A lone phenylalanine is the only aromatic residue in a largely helical patch of this target, a helix-turn-helix transcriptional regulator from Rothia kristinae. The binder is a nanobody of 126 residues, numbered sequentially, with three binding loops, CDR1 to CDR3.

Target sequence: MRTRAEVAKNVRAALGAARVSQAGAAKALGMSPGTFNRRVNGKTAFDVEELERLATFLDVPYSQLVEVTPR

Starting nanobody: QVQLQESGGGLVQAGGSLRLSCAASERDSSIYAMGWFRQGPGKEREFAAAINIFIGRTYYADSVKGRFTISRDNDKNTVYLQMNSLKPDDTAVYYCAAFDPLPGVTPDSPEGVSYWGQGTQVTVSS

Co-folded model of the target and the binder:
Amino acid sequence: MRTRAEVAKNVRAALGAARVSQAGAAKALGMSPGTFNRRVNGKTAFDVEELERLATFLDVPYSQLVEVTPR
Amino acid sequence: QVQLQESGGGLVQAGGSLRLSCAASERDSSIYAMGWFRQGPGKEREFAAAINIFIGRTYYADSVKGRFTISRDNDKNTVYLQMNSLKPDDTAVYYCAAFDPLPGVTPDSPEGVSYWGQGTQVTVSS
């Protein structure tokens, strides 16, 4: 689904900008590395609570994580 | 349960320096920031400094900017407060605080604090 893939892309970009490893983010969410990997690669969807916690950890607006970029 | 252990307080002459440490007994996945509040004689507890332990962003009260520096050592679950150019007005009990990521609440507010330390006394003599 496009929305899931776009959210995953936004999360990867936010992690890169903040210099937070995927392992660090997984730990911050109480999530196994495998589960986080599936989320961040768009194989499964982040839920709202997971995105809210990521937004707080990364000090970015929630809307930045869920934004779908127009073509 | 996370317990916060402060150290490094004491008596120092004005113009001097102290370094406070706060060690967390374990890393709680819900904690994203750590810092200090302080309570001087006859005053209310006030924010001093905090650091986001994931991204390293620092927050300072105006009264300490340029004199205090907060830093972190994530391998030791520890934050440090380097206090330079100390003044008698800096005399207070300094409380370590660990913050939960409460949406819309920055780590300069006690509202987001999940764990408090017992406090360490800093006394600055003239």
């Amino acid at each position: 689904m496009r929305t899931r893939a776009e959210v995953a892309k936004n999360v990867r970009a936010a992690l890169g900008a903040a210099r937070v490893s995927q392992a660090g983010a997984a730990k911050a969410l109480g999530m196994s590395p495998g589960t986080f990997n599936r989320r961040v690669n768009g194989k499964t969807a982040f839920d709202v609570e997971e995105l809210e916690r990521l937004a707080t950890f990364l000090d970015v607006p929630y809307s930045q994580l869920v934004e779908v970029t127009p073509r | 349960q996370v317990q916060l252990q402060e150290s490094g307080g004491g008596l120092v002459q004005a113009g001097g320096s102290l370094r406070l440490s706060c060690a967390a007994s374990e890393r709680d996945s819900s904690i994203y920031a750590m810092g200090w509040f302080r309570q001087g004689p006859g005053k209310e507890r006030e924010f001093a400094a905090a650091i986001n332990i994931f991204i390293g962003r620092t927050y300072y009260a105006d009264s300490v900017k340029g004199r205090f520096t907060i830093s972190r050592d994530n391998d030791k679950n520890t934050v440090y407060l380097q206090m330079n150019s100390l003044k008698p007005d800096d005399t207070a009990v300094y409380y370590c605080a660990a913050f939960d990521p409460l949406p819309g609440v920055t780590p300069d507010s006690p509202e987001g604090v999940s764990y408090w330390g017992q406090g360490t006394q800093v006394t600055v003599s003239s």

All structures and binding effects here are computed, and none is measured. Each round mutates the parent, meaning the best design so far. Mutated positions always belong to the binder.

## Round 1: S30T

Ser30 lies in CDR1 of the starting design, which has no reliable pose from which to read contacts. Will S30T let the binder engage the target more strongly?

Yes, more strongly, the prediction says, and S30T is kept. Thr30 rests against target Ala28, and its extra methyl group probably suits that small nonpolar surface.

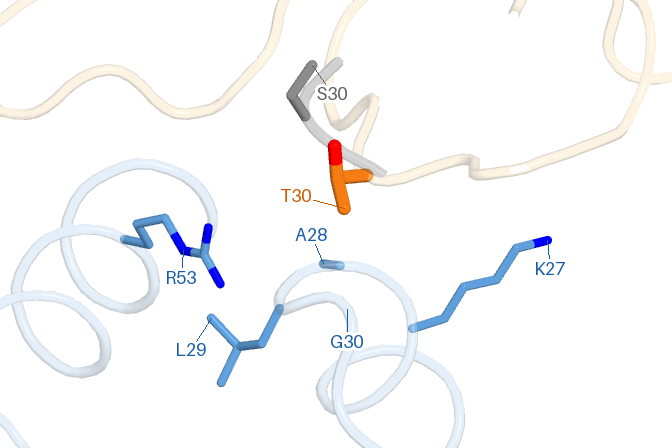
S30T near target Lys27, Ala28 and Leu29, with the old side chain gray, the new one orange and target residues blue. Only one of the repeated predictions is pictured each time, with dashes for its possible hydrogen bonds; the text goes by what most predictions agree on, which may be fewer bonds.

## Round 2: N52Y

Asn52, in CDR2, hydrogen-bonds to the backbone of target Phe57. How does N52Y look for binding?

Very poor: predicted binding deteriorates sharply, and no reliable pose remains. Tyrosine is probably too bulky to reproduce the small amide's bond.

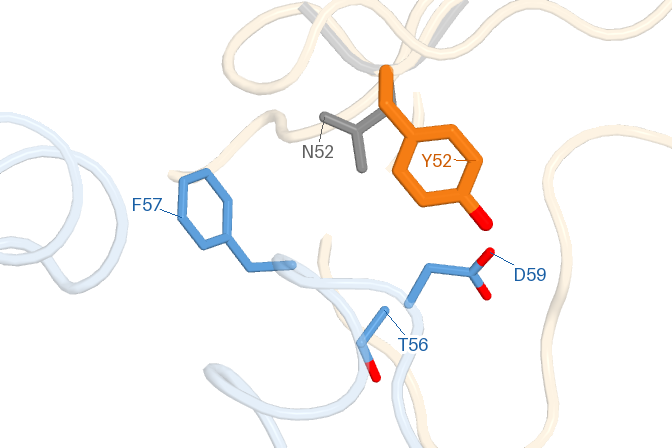
N52Y beside target Thr56, Phe57 and Asp59.

## Round 3: F54Y

Phe54, in CDR2, lies against target Gly24, Ala28 and Phe57. True or false: F54Y makes the nanobody a weaker binder.

False; it is predicted to become stronger, and F54Y joins the parent. Tyr54 keeps those contacts and also reaches target Val20. The hydroxyl may extend the ring's fit across this shallow surface.

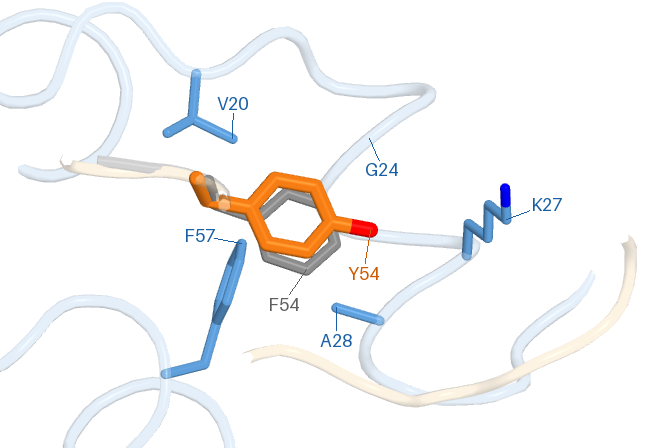
F54Y among target Val20, Gly24, Ala28 and Phe57.

## Round 4: S29P

Ser29, in CDR1, only grazes target Lys27. Which better describes the S29P variant: a stronger binder than the parent, or a weaker one?

A much weaker one in the model, with no dependable pose. Proline restricts the backbone and removes its amide hydrogen, which may distort the loop.

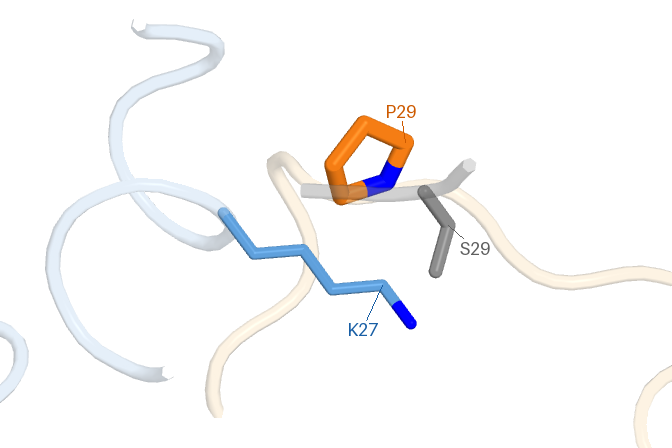
S29P near target Lys27.

## Round 5: R57K and T106P

The binder's Arg57, in CDR2, packs against target Asp59 and forms a salt bridge with it. Thr106, in CDR3, has no lasting target contact. Does the R57K/T106P variant show enhanced affinity over the parent?

Yes, predicted affinity is greatly enhanced, and both mutations carry forward. Lys57 preserves the packing and salt bridge, while Pro106 stays off the target. New hydrogen bonds link binder Tyr59 to target Asp59, and the binder's Gly104 backbone to target Thr56. Lysine may leave room for Tyr59, or proline may steady CDR3, but neither mutation can be credited separately.

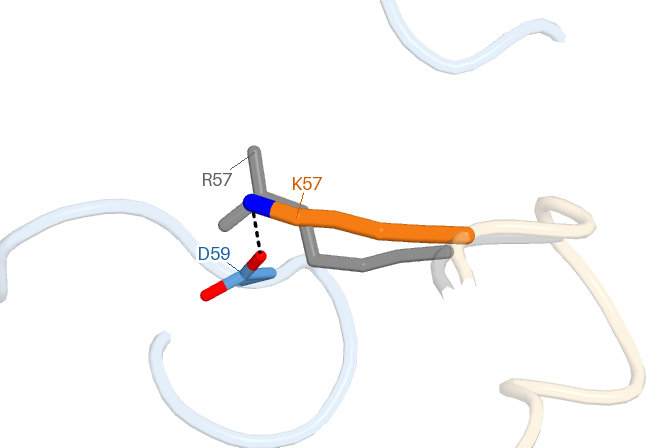
R57K beside target Asp59.

## Round 6: S114A

Ser114, in CDR3, makes no persistent contact with the target. Does the S114A variant retain, exceed or fall short of the parent's binding?

It retains about the same predicted binding, and the parent stands. Alanine also stays clear of the target, so the hydroxyl seems dispensable.

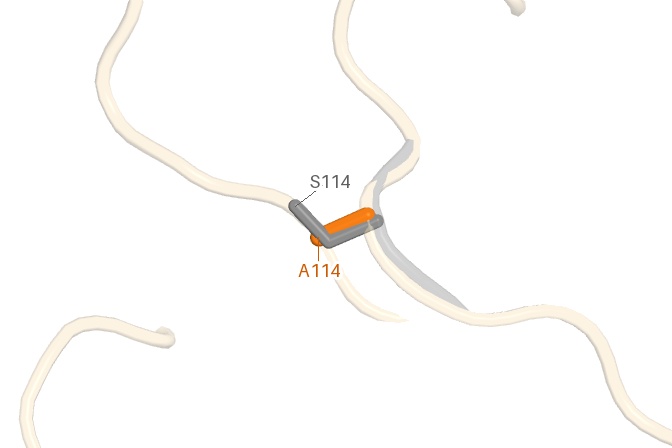
S114A, with no target residue close enough to draw.

## Round 7: S29P

In the present parent, Ser29 brushes target Lys27 and Ala28. Will S29P strengthen engagement in this background?

No, modelled binding is far weaker. Pro29 presses on target Lys27, and binder Asp100 gains a salt bridge to target Arg53. However, binder Thr30 leaves target Ala28 and binder Tyr54 leaves target Gly24, suggesting that proline disturbs the neighboring fit.

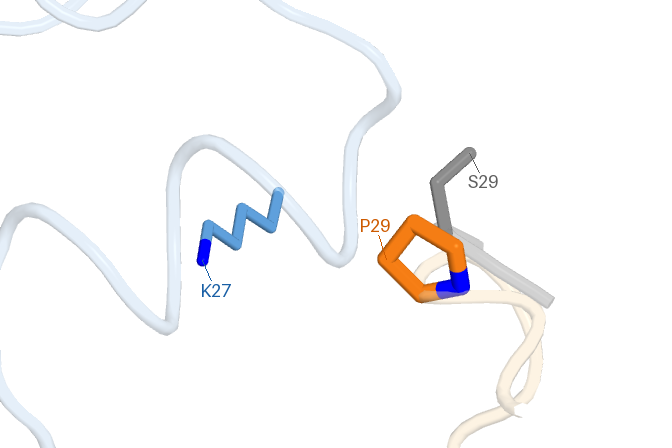
S29P next to target Lys27.

## Round 8: P103L

Pro103, in CDR3, sits against target Glu52 and Arg53. What is the outlook for binding with P103L?

Poor, with a steep predicted decline. Leu103 finds no stable contact and the pose moves. Binder Ser29 and Ile55 gain contacts, but the binder's Thr30, Tyr54 and Tyr59 lose their links to target Ala28, Gly24 and Asp59, respectively. Proline's compact ring probably both fits the helix and shapes the loop.

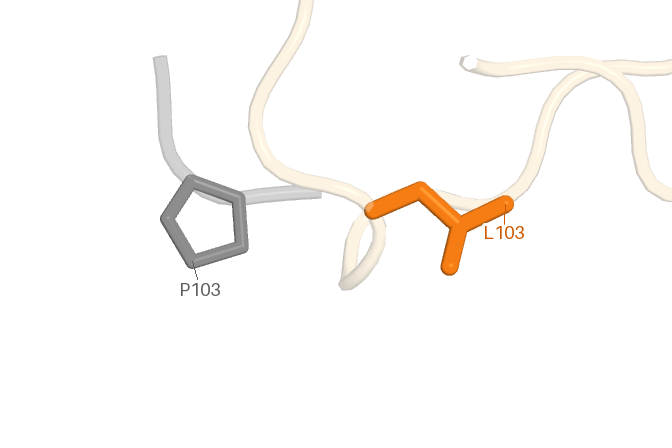
P103L in superimposed designs, with no target residue close enough to draw.

## Round 9: Y54F

Tyr54 now covers target Gly24, Ala28 and Phe57. True or false: the reversion Y54F weakens binding.

True, and the predicted loss is large. Phe54 keeps target Ala28 and Phe57 but not Gly24, and binder Tyr59 loses its hydrogen bond to target Asp59. As in round 3, the hydroxyl appears to help seat CDR2, although it has no identified hydrogen bond of its own.

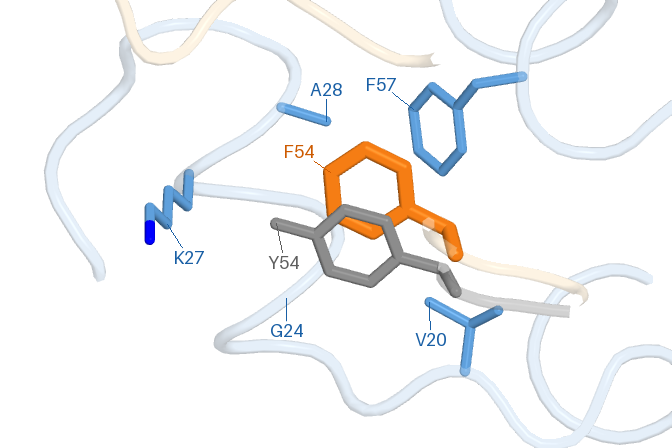
Y54F facing target Gly24, Ala28 and Phe57.

## Round 10: Y32T

Tyr32, in CDR1, leans on target Thr56 and Phe57. Is the Y32T variant a stronger binder than the parent, or a weaker one?

A far weaker one by prediction, and its placement becomes uncertain. Threonine is probably too short to replace the ring's broad contact.

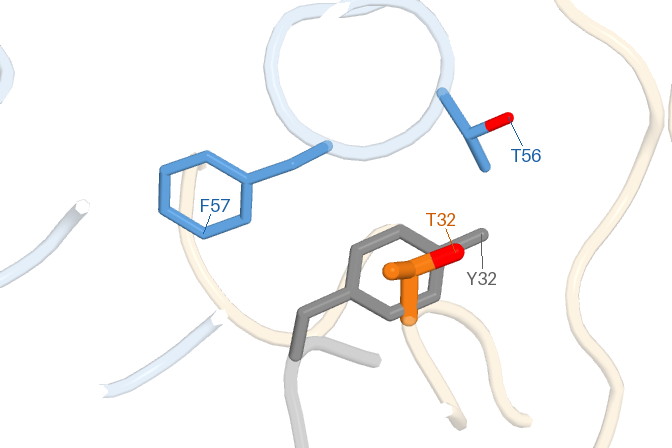
Y32T beside target Thr56 and Phe57.

## Round 11: S29P and E111K

Ser29 lightly touches target Lys27 and Ala28, while Glu111, in CDR3, has no regular target partner. Does S29P with E111K enhance affinity?

No, computed affinity is greatly diminished. Pro29 meets target Lys27, Lys111 stays unengaged, and binder Asp100 pairs with target Arg53. These contacts do not explain the drop, though S29P alone causes a similar one.

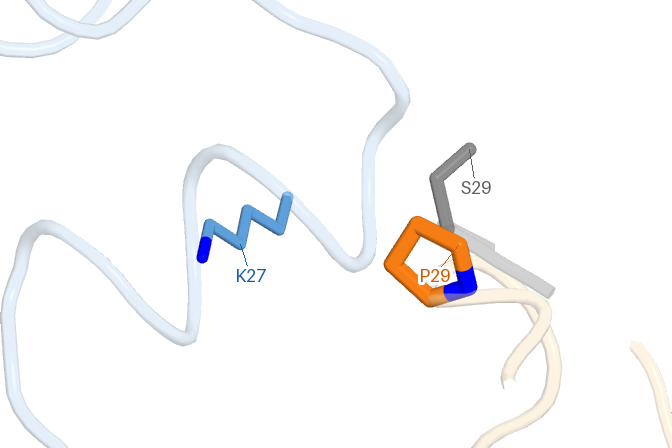
S29P, from the E111K pairing, near target Lys27.

## Round 12: F99L

Phe99, in CDR3, forms no steady contact with the target. Does the F99L variant match, exceed or fall short of the parent?

It roughly matches it in predicted binding and is not adopted. Leu99 makes no steady contact either, so a smaller hydrophobic side chain apparently serves here.

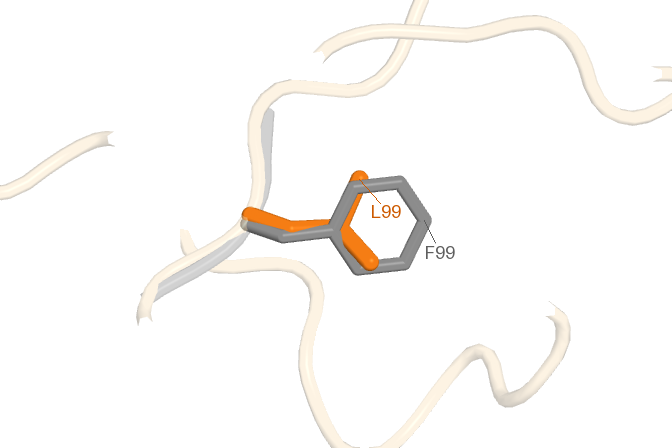
F99L, with no target residue within drawing range.

## Round 13: S29P and S114A

Ser29 skims target Lys27 and Ala28, and Ser114 lies off the interface. Will S29P plus S114A give a firmer hold on the target?

No, a much looser one is predicted. Pro29 contacts target Lys27 and Ala114 remains unengaged. The binder's Thr30, Tyr54 and Gly104 lose their links to target Ala28, Gly24 and Thr56, respectively. Since S114A alone is neutral, proline is the likely cause.

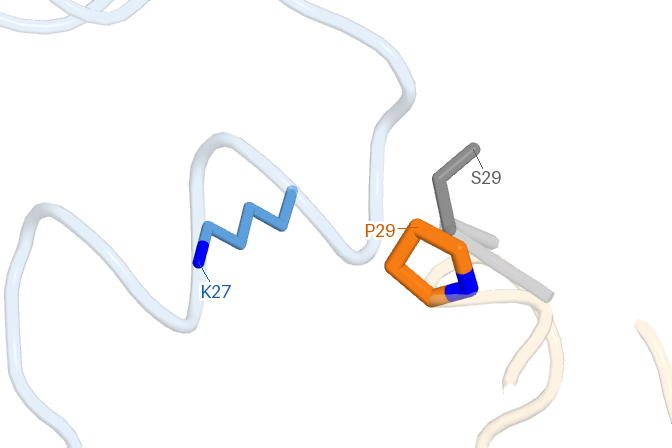
S29P, from the S114A pairing, near target Lys27.

## Round 14: I55E

Ile55, in CDR2, makes glancing contact with target Ala18, Val20, Leu58 and Asp59. How does I55E look for binding?

Poor: modelled binding falls steeply and no pose is trustworthy. Glutamate would put a negative charge among nonpolar groups and near an aspartate, probably a costly combination.

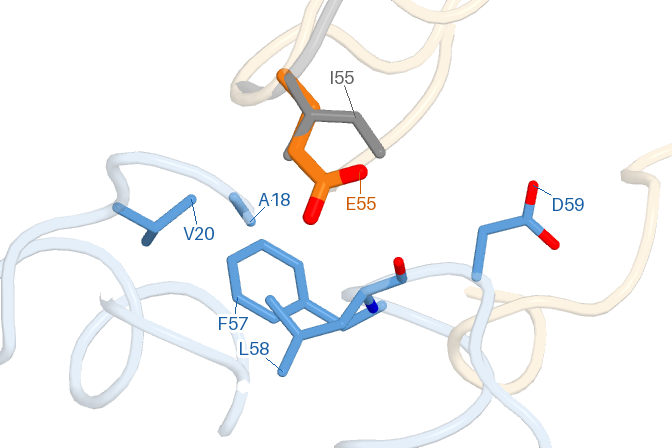
I55E laid onto the parent's pose, near target Ala18, Val20, Leu58 and Asp59.

## Round 15: T30L and P101W

Thr30 touches target Ala28, and Pro101, in CDR3, nestles against target Arg53, Thr56 and Phe57. True or false: T30L with P101W makes a weaker binder.

True, it is predicted to be far weaker and lacks a convincing pose. Both replacements are larger and may crowd the interface, but their effects cannot be separated.

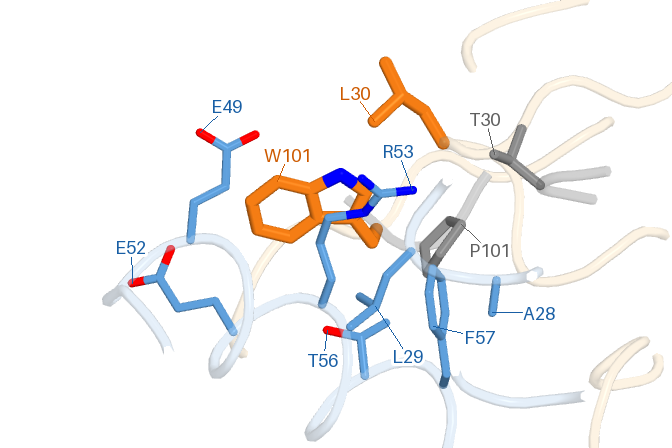
T30L and P101W with target Ala28, Arg53, Thr56 and Phe57.

## Round 16: S29P and I53L

Ser29 just reaches target Lys27 and Ala28, whereas Ile53, in CDR2, has no consistent target contact. Does S29P with I53L give a stronger binder or a weaker one?

A weaker one, although the predicted loss is smaller than with S29P alone. Pro29 lies against target Lys27 and Leu53 stays unengaged. Leucine may soften the proline's effect, but the contacts do not show how.

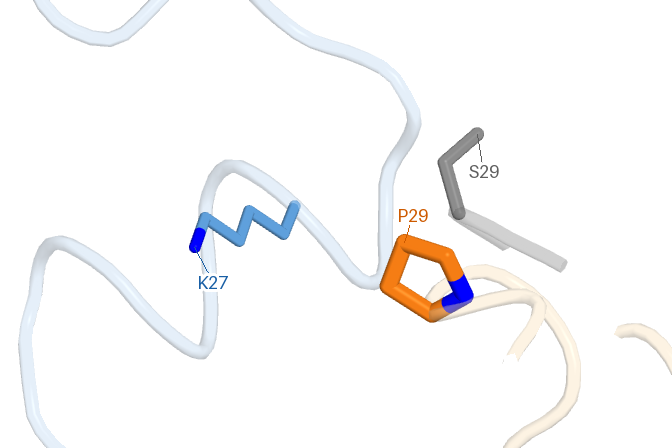
S29P, from the I53L pairing, near target Lys27.

## Round 17: Y54E

Tyr54 spans target Gly24, Ala28 and Phe57. Does the Y54E variant show enhanced affinity?

No, expected affinity is sharply diminished, and the binder has no well-defined placement. Glutamate removes the ring and brings charge to a nonpolar patch. Taken with the phenylalanine results, this suggests that both ring and hydroxyl matter.

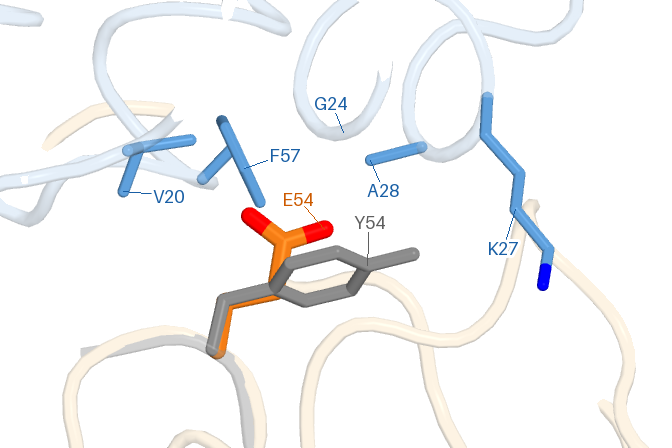
Y54E laid onto the parent's pose, near target Gly24, Ala28 and Phe57.

## Round 18: S29P and F99L

Ser29 grazes target Lys27 and Ala28, and Phe99 has no lasting target contact. Does the S29P/F99L variant retain, exceed or fall short of the parent's binding?

It falls far short in the prediction, with no reliable pose. F99L alone changes little, which points to the proline.

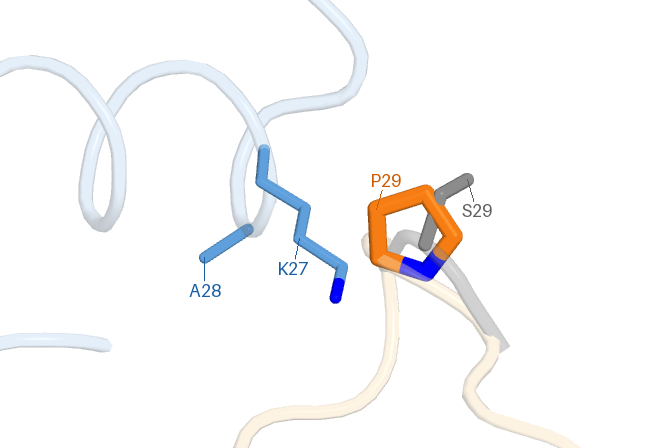
S29P, from the F99L pairing, laid onto the parent's pose near target Lys27 and Ala28.

## Round 19: S29P and D108S

Ser29 brushes target Lys27 and Ala28, while Asp108, in CDR3, has no stable target partner. Will S29P with D108S let the binder engage more strongly?

No, far less strongly, according to the model. Pro29 rests on target Lys27 and Ser108 stays unengaged. As in round 7, binder Asp100 gains its salt bridge while binder Thr30 and Tyr54 lose target Ala28 and Gly24, so proline probably suffices to explain the loss.

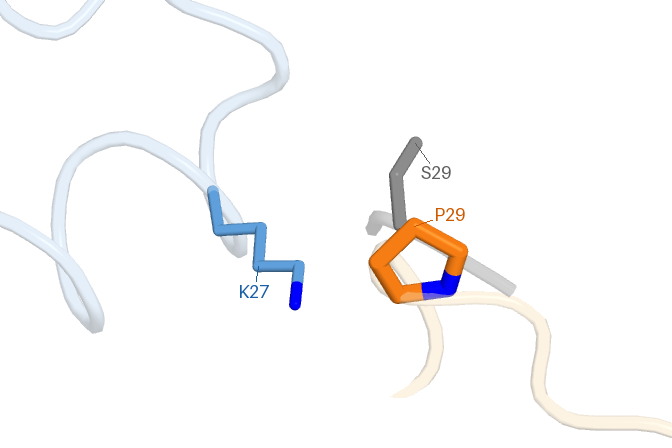
S29P, from the D108S pairing, near target Lys27.

## What the target asks of a binder

The best design comes from round 5 and carries S30T, F54Y, R57K and T106P. It is predicted to bind far better than the starting nanobody, with moderate confidence in the interface.

Final sequence: QVQLQESGGGLVQAGGSLRLSCAASERDSTIYAMGWFRQGPGKEREFAAAINIYIGKTYYADSVKGRFTISRDNDKNTVYLQMNSLKPDDTAVYYCAAFDPLPGVPPDSPEGVSYWGQGTQVTVSS

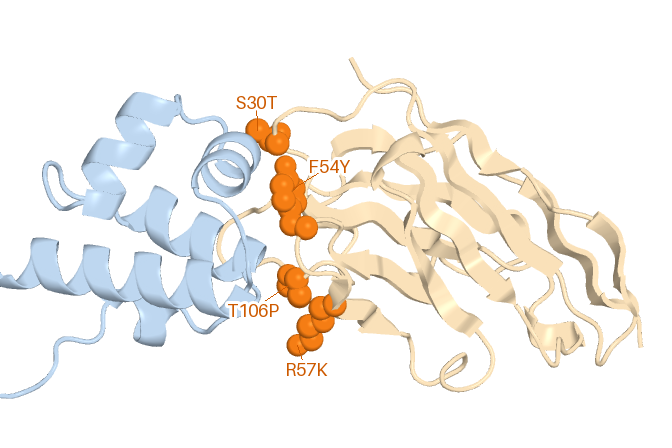
The whole final complex, with the target pale blue, the binder pale orange and side chains that differ from the start as orange spheres.

The predictions favor surrounding target Phe57 with the binder's Tyr32, Tyr54 and Pro101, while a small amide, Asn52, bonds to its backbone. Target Gly24 and Ala28 suit tyrosine over phenylalanine at binder position 54, and Ala28 suits threonine over serine at 30. Target Asp59 is met by a positive charge and a hydroxyl, from binder Lys57 and Tyr59.

In CDR3, the models favor a compact Pro103 against target Glu52 and Arg53, with the backbones of binder Leu102 and Gly104 bonding to target Thr56. Binder Pro106 is supported only together with Lys57, and positions 99 and 114 tolerate the conservative changes tried. Binder Arg27 sits near the like-charged target Lys27, a possible repulsion that remains untested.

On the binder, the predictions argue against proline at 29, threonine at 32, tyrosine at 52, glutamate at 54 or 55, leucine at 103, and enlarging 30 and 101 together.